# Mutating a minibinder against a peroxiredoxin

The binder covers a mostly helical patch on a thioredoxin-dependent peroxiredoxin from Verrucomicrobiota. This surface mixes tyrosines, prolines and a tryptophan with several lysines and an arginine.

Target sequence: MRLLNRLLILATFTAVTFSTLSAAYPTAPLAVGQSIPAANLRTDKGDAITLKSAIVKPTVLIFYRGGWCPYCNRQLSALATIEADILAAGFQLIALSPDVPAKLREKPAMEKTNYTLLSDSAMEAAQGFGIAFKVEDELVAKYKNSYKIDLEAASGSTHHLLPHPAVFIVDATGVIRFAHVNTDYKVRLEPEKILAAIKEVSAAK

Starting minibinder, 70 residues: GLLDFRFTDANGRRLQLRAAAEFEAEVIEFLRKKYGADLPIDATPSEADDDDDEVAALVAWSEENVEPVD

Co-folded model of the target and the binder:
Amino acid sequence: MRLLNRLLILATFTAVTFSTLSAAYPTAPLAVGQSIPAANLRTDKGDAITLKSAIVKPTVLIFYRGGWCPYCNRQLSALATIEADILAAGFQLIALSPDVPAKLREKPAMEKTNYTLLSDSAMEAAQGFGIAFKVEDELVAKYKNSYKIDLEAASGSTHHLLPHPAVFIVDATGVIRFAHVNTDYKVRLEPEKILAAIKEVSAAK
Amino acid sequence: GLLDFRFTDANGRRLQLRAAAEFEAEVIEFLRKKYGADLPIDATPSEADDDDDEVAALVAWSEENVEPVD
């Protein structure tokens, strides 16, 4: 009687010790065949939206560093020139950055675009895709003091995270069908290659 | 490399902006939107071309980075 009760109590203690563990973010970019993660985003008007609810049809999903980045401004202007072809193929174009909603359309390159810009200011999407990295404190200070680029003001946060520039193509069920990630923030996938990837994804149906 | 973009504003002030050469077209568009659609702009190689290429590429062209010419 007493020995069995002590063994039952010991077994119940070992079962409780692991109930608080959380899943960690990926340490590498998500690959073709994986599902998109859960992520809370905001529209350019500041309204809450989930990544999954934004994927209402096949989507070209762009991660960029923010409106303060001239390589991003060039990329987003170039993407505007192919948006009609993307739509005609049955896809939508969505671009994500750490910028808070109020900053999403602040630069002229973003002001002229008609495609969807969403705020990933909490970095849930970029971290969930395994493409986030921390900017070292010395570099954060250099950006602010030398270039008047305030990463904290841009994101509304002190996380000091940026996404690697990336292009994903996601089908209507939320599965990744194309992935291109650049650790060099100066390199962007050319618009022609995005259109070619759309054709490849469409043909594989 | 860096370019110096020099121009004169509507008040006759001589101004300049330094930026990466690969963004010349974008810089000219920004300056013309800000200072006038027909603004004459003189873009020449920067004498201070000892900056890191990565650093120079991060220079955002904004009103805060426009400075007087001596």

All structures and outcomes here come from computational prediction, and none from measurement. Every mutation is in the binder, and each variant is compared with the parent sequence, the best design up to that point.

## Variant 1

Claim: the K33H, A57V variant and the parent sequence are predicted to bind about equally. True or false?

Result: True, about equally. In the binder's first helix, H33 rests against target P108, which the lysine only grazes. In the second helix, V57 keeps alanine's contact with target Y71 and also reaches K186. The extra packing brings no clear benefit, and neither mutation is kept.

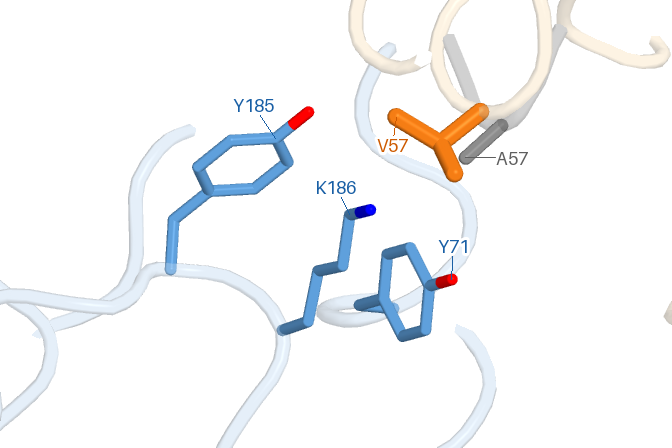
A57V is shown near target Y71, Y185 and K186, with the old side chain gray, the new one orange and target residues blue. Each close-up shows one of several predicted models, with close polar atoms joined by dashes; the text goes by what most predictions agree on, which may be fewer bonds.

## Variant 2

Do R6Y and E54D hurt predicted binding?

Result: No, it is essentially unchanged, and the parent stays. Strand position 6 has no lasting target contact with either residue. In the second helix, the shorter D54 loses contact with target K186 but retains the packing and backbone hydrogen bond with Y185, which may be why it is tolerated.

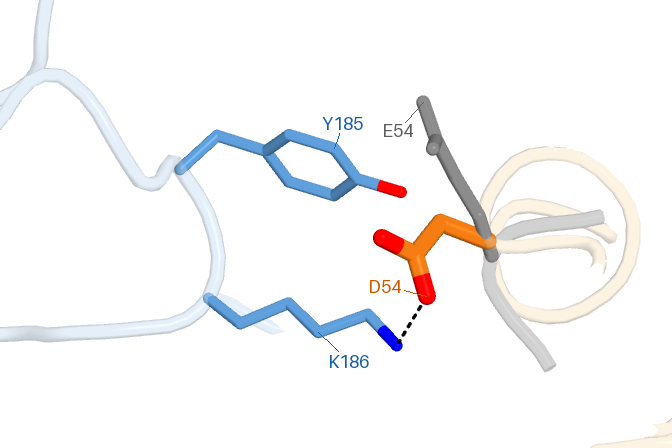
E54D is shown beside target Y185 and K186.

## Variant 3

Assess whether E22Y with E54K damages predicted binding.

Result: It does; binding suffers, and both are dropped. The parent's loop residue E22 forms a salt bridge with target R74 and a hydrogen bond with Y71, while E54 lies against Y185 and K186. The variant has no reliable placement. Trading two acids for an aromatic ring and a positive charge plausibly suits this basic surface poorly.

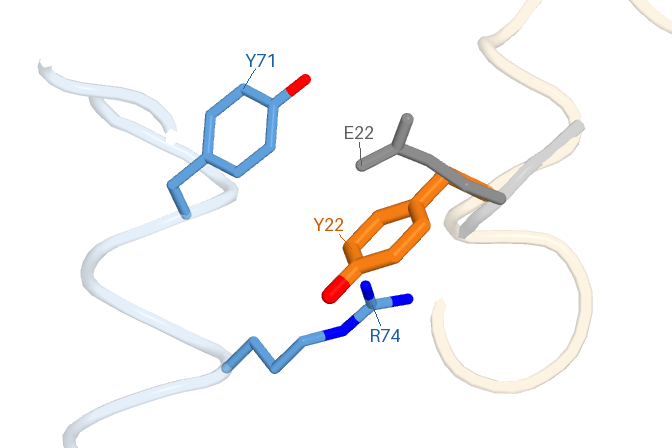
E22Y is shown near target Y71 and R74, with the variant overlaid on the parent's pose.

## Variant 4

Claim: E22K, F23Y, E26D and L58E together leave predicted binding about level. True or false?

Result: False; the variant is predicted to bind worse and is discarded. In the parent, E22 and first-helix E26 pair with target R74, loop residue F23 covers P70, Y71 and R74, and second-helix L58 meets Y143 and Y185. The new arrangement is uncertain. A lysine facing arginine, or an acid among aromatic rings, could each be costly.

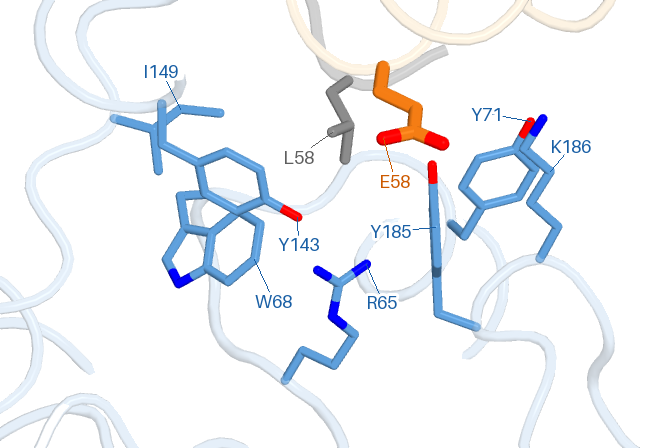
L58E is overlaid on the parent's pose among target residues including W68, Y143, I149 and Y185.

## Variant 5

Do E22L and A57V hurt predicted binding?

Result: Yes. No dependable complex emerges, and the parent stands. A57V, beside target Y71, is tolerated in variant 1, so suspicion falls on E22L. Leucine's side chain can reproduce neither glutamate's hydrogen bond to target Y71 nor its salt bridge with R74.

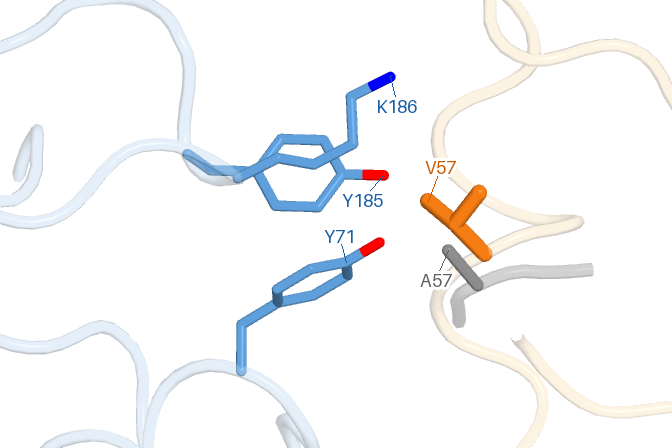
A57V is shown with target Y71, Y185 and K186.

## Variant 6

Assess whether E26Q, D53W, E54D and V59L damage predicted binding.

Result: They do, and none is retained. The binder's position becomes uncertain. E54D is tolerated in variant 2, which points to the others. Q26 lacks the charge for the salt bridge to target R74, W53 adds bulk where aspartate just brushes K186, and L59 enlarges a side chain lying against Y147. Their effects cannot be separated.

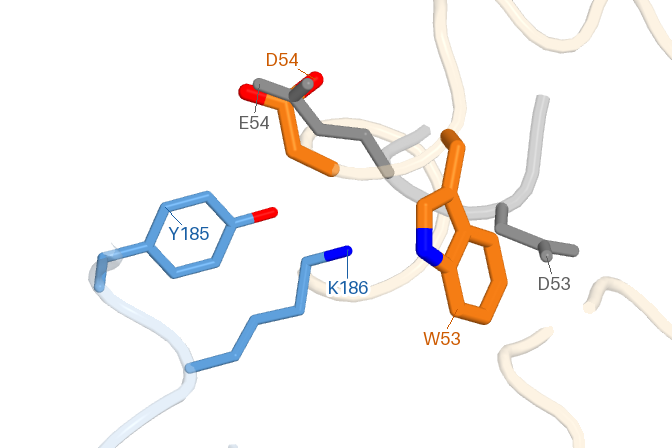
E54D and D53W are shown near target Y185 and K186.

## Variant 7

Claim: a variant with Q16E, E54D, L58F and W61H is predicted to match the parent. True or false?

Result: True, roughly, so the parent remains. Strand position 16 stays off the interface, and D54 keeps target Y185 while adding Y147. F58 trades leucine's contacts with target Y143 and Y185 for W68 and Y147. H61, in the same helix, retains target P70 and adds a backbone hydrogen bond to K107. Position 58 apparently accepts another large hydrophobic residue.

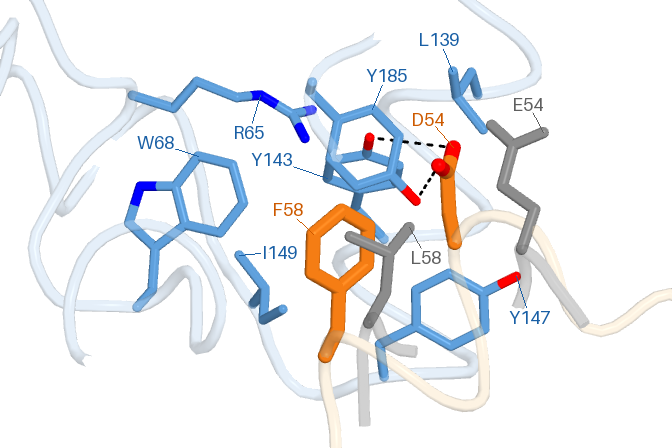
L58F and E54D are shown among target residues including W68, Y143, Y147 and Y185.

## Variant 8

Do K33H, L39I, A57V and V59K hurt predicted binding?

Result: No, they help, and this becomes the parent sequence. H33 lies against target P108 and hydrogen-bonds to E111, while V57 stays on Y71. Loop position 39 remains off the interface. K59 has only glancing contacts where valine sits against target Y147, and binder E54 and L58 now reach that ring.

Since K33H and A57V are neutral together in variant 1, the gain seems to need V59K, L39I or both. The second helix may be settling differently around target Y147.

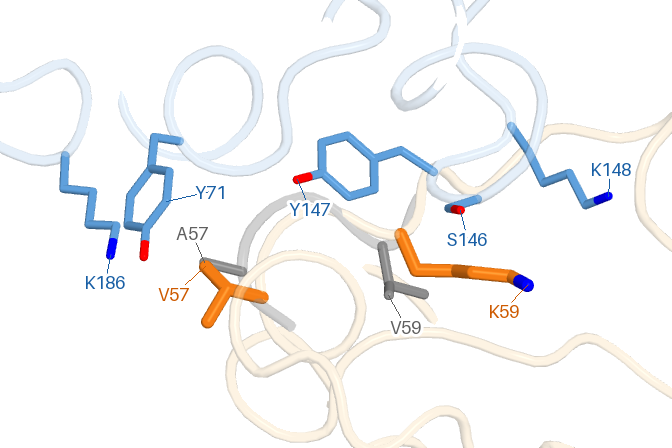
A57V and V59K are shown with target Y71, S146, Y147, K148 and K186.

## Variant 9

Assess whether E22Q and V55A damage predicted binding.

Result: They don't; binding improves, and both are carried forward. Q22 gives up the salt bridge to target R74 but keeps its backbone hydrogen bond there, so a charge at position 22 appears dispensable. In the second helix, A55 keeps valine's contact with target Y147 and loses S146. These contacts do not explain the gain.

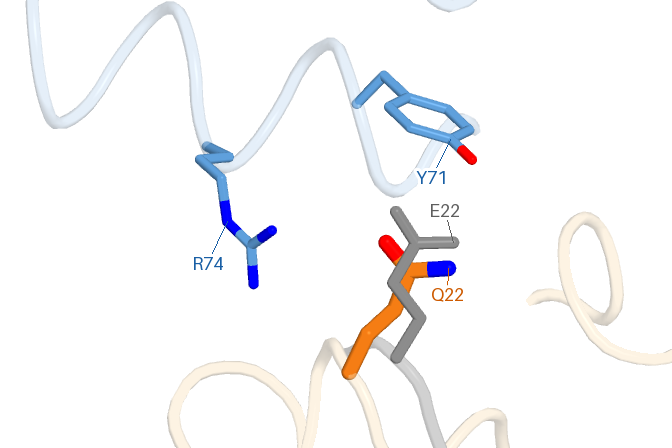
E22Q is shown beside target Y71 and R74.

## Variant 10

Claim: Q22L, A55F, E64P and N65D together have little effect on predicted binding. True or false?

Result: False; the variant is predicted to bind far worse and is set aside, with no trustworthy pose. Leucine again replaces a polar residue near target R74, and phenylalanine may crowd Y147, against which alanine fits. Loop residues 64 and 65 lie by target K148 in the parent, and proline could restrict that loop. Any of these may contribute.

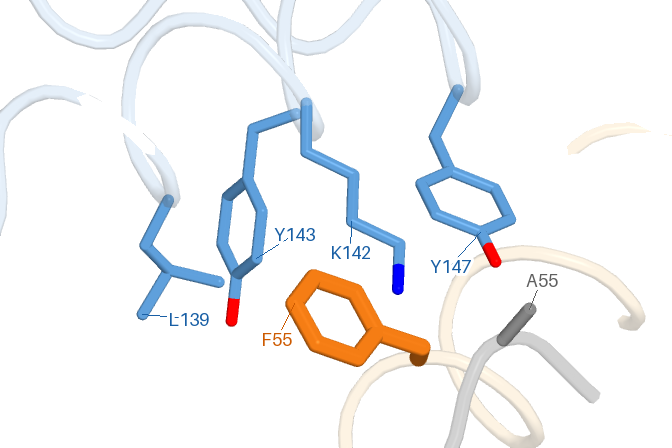
A55F is shown near target L139, K142, Y143 and Y147.

## Variant 11

Do F30I and V57R hurt predicted binding?

Result: Yes, severely, and neither is kept. The parent's F30, in the first helix, lies against target K107 and P108, and V57 against Y71. The variant's placement is unresolved. Arginine probably fits poorly where small nonpolar residues work, although isoleucine's branching next to the backbone could also disturb the helix or its packing.

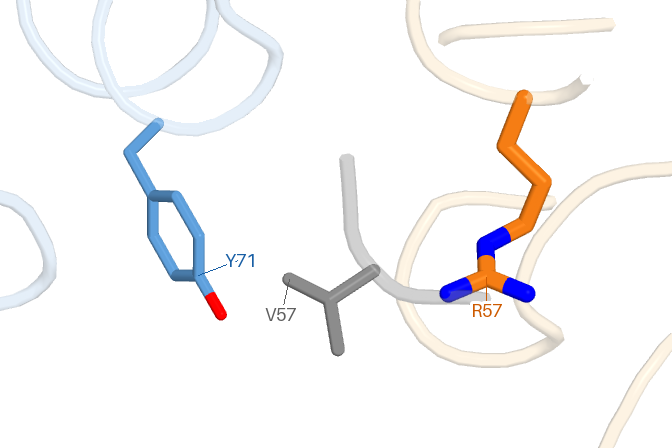
V57R is shown by target Y71, with the variant superimposed on the parent's pose.

## Variant 12

Assess whether F30L and D53P damage predicted binding.

Result: They don't; binding improves, giving a new parent. L30 keeps target P108 and lets go of K107. Position 53 has no persistent target contact before or after, but proline may help set the start of the second helix. Binder D52 now meets target Y147, V57 and L58 reach P70, and L58 leaves Y185. Either mutation could drive this repacking.

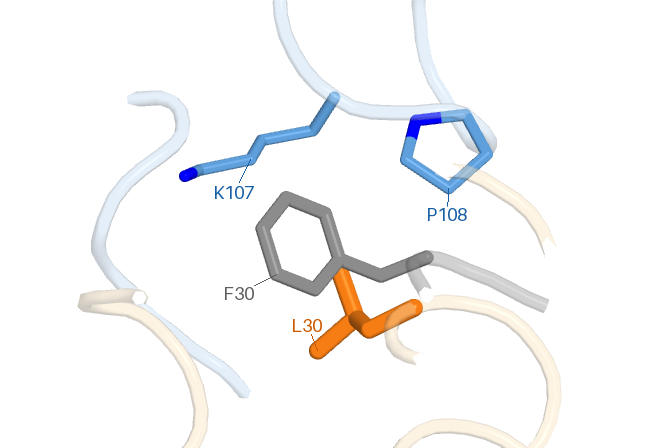
F30L is shown beside target K107 and P108.

## Variant 13

Claim: the E26D, N65D variant is predicted to bind about as well as the parent. True or false?

Result: False; predicted binding is far worse, the pose is uncertain, and the parent stays. Aspartate keeps E26's charge but may be too short to reach target R74. N65 lies against target K148 and hydrogen-bonds to the backbone of Y147. If its amide is the donor, aspartate cannot substitute. Even conservative changes can be costly, though neither is isolated here.

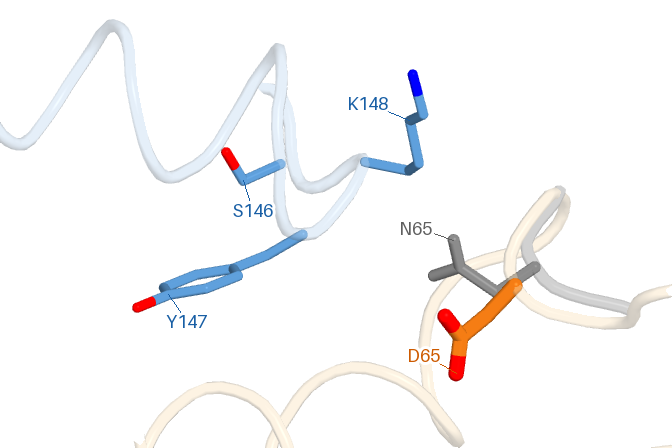
N65D is shown near target S146, Y147 and K148.

## Variant 14

Do Q22E, E29A, L30F and E54R hurt predicted binding?

Result: Yes, greatly; no credible complex forms, and all are dropped. E22 and F30 occur in earlier parents, making the other two likelier causes. A29, in the first helix, cannot keep glutamate's salt bridge to target K112. R54 reverses the charge of a residue that now hydrogen-bonds to target Y143 and Y185.

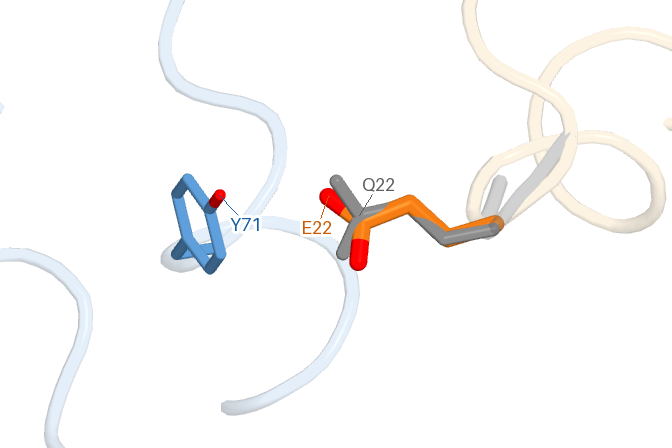
Q22E is shown near target Y71, with the variant placed on the parent's pose.

## Variant 15

Assess whether E26V, E29M, L58V and E64A damage predicted binding.

Result: They do, heavily, and the parent is retained. The variant has no settled pose. V26 and M29 cannot form salt bridges with target R74 and K112, and A64 shortens a side chain touching K148. Valine may also underfill the space L58 occupies among target W68, P70, Y143, Y147 and I149.

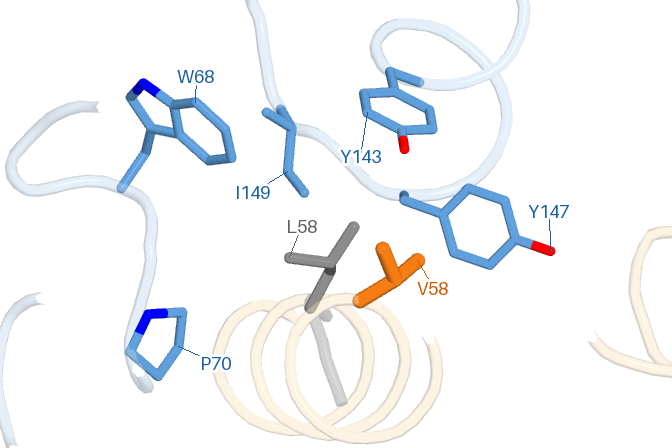
L58V is shown among target W68, P70, Y143, Y147 and I149.

## Variant 16

Claim: L30M with H33Y leaves predicted binding about the same. True or false?

Result: False; the variant is predicted to bind worse and is not kept. M30 only skims target P108, where leucine packs. Y33 preserves histidine's contact with target P108 and hydrogen bond to E111, and adds packing against E111. Looser contact at position 30 may be the cost, though tyrosine's bulk could also matter.

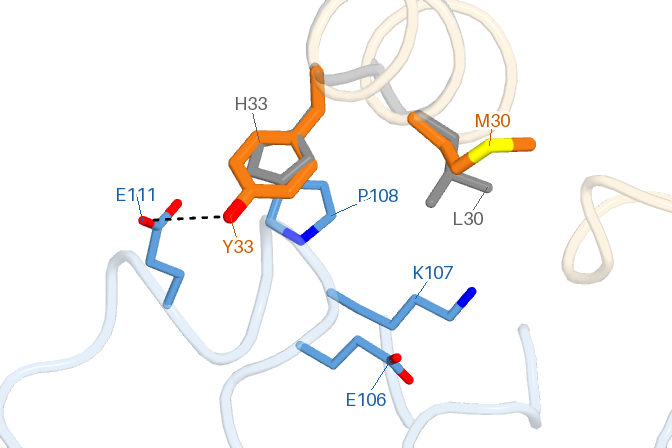
H33Y and L30M are shown with target E106, K107, P108 and E111.

## Variant 17

Do A19G, I28K, D50P and D51E hurt predicted binding?

Result: No, they help, and all four join the parent sequence. Position 19 is in a strand, 28 in the first helix, and 50 and 51 in the loop before the second helix. None has a sustained target contact before or after, so contacts leave the gain unexplained. An effect on the binder's own fold is possible.

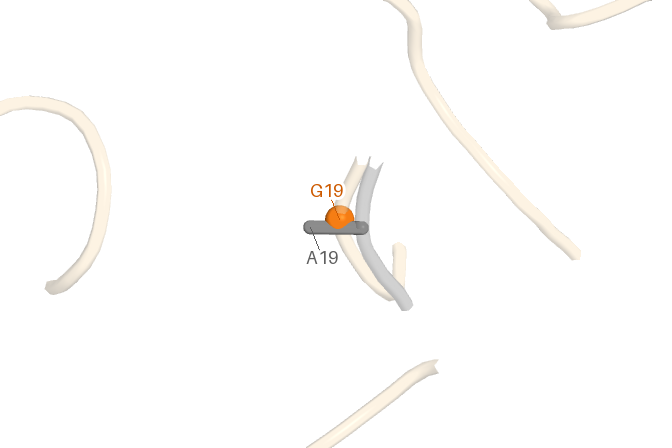
A19G is shown with no target residue close enough to draw.

## Variant 18

Assess whether A55W and L58D damage predicted binding.

Result: They do; binding suffers greatly, and both are discarded. W55 touches target Y147, as alanine does. D58 hydrogen-bonds to target Y143 and still meets Y147, but loses leucine's packing with W68, P70, Y143 and I149. Binder E54 also loses its contacts with target Y143 and Y147. A charge in this hydrophobic cluster is the likely problem, perhaps worsened by tryptophan's size.

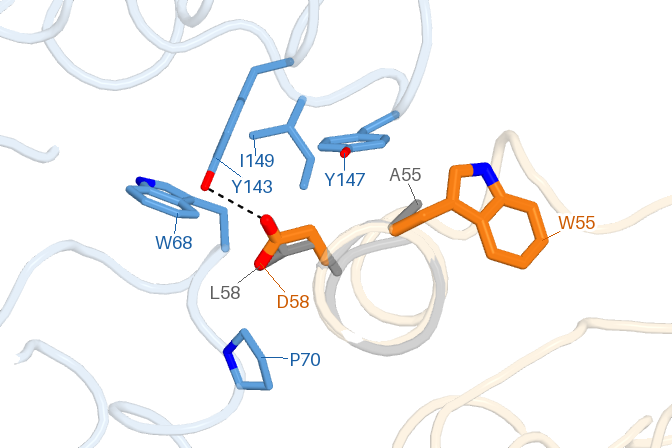
L58D and A55W are shown among target W68, P70, Y143, Y147 and I149.

## What this target wants from a binder

The best design is variant 17, which also inherits the mutations of variants 8, 9 and 12. It is predicted to bind far better than the start, with a confidently modelled interface.

Final sequence: GLLDFRFTDANGRRLQLRGAAQFEAEVKELLRHKYGADIPIDATPSEADPEDPEAAVLKAWSEENVEPVD

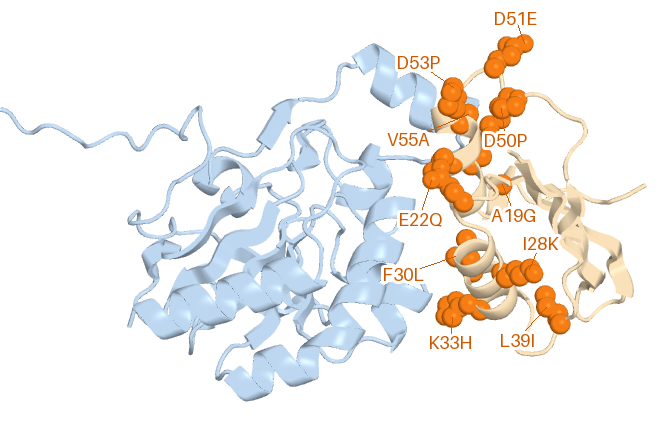
The whole final complex shows the target in pale blue, the binder in pale orange and side chains that differ from the start as orange spheres.

The predictions favor a hydrophobic center, with binder L58 among target W68, P70, Y143, Y147 and I149, flanked by F23, V57 and W61 around target P70. Position 58 suits leucine and tolerates phenylalanine, while 55 and 57 appear to prefer small nonpolar residues. Binder L30 and H33 cover target P108, with H33 also bonding to E111.

Around this center, they favor acids facing the target's positive charges: binder E26 with R74, E29 with K112 and D52 with K142. Binder E54 hydrogen-bonds to target Y143 and Y185, and S62 and N65 to the target backbone at K148 and Y147. Position 22 suits glutamine or glutamate.

Predicted binding falls in variants that replace E26, E29 or N65, put an acid or valine at 58, a positive charge at 54 or 57, a large ring at 55, or leucine, tyrosine or lysine at 22. Because these mutations always come with others, each is a caution and not a separately established effect.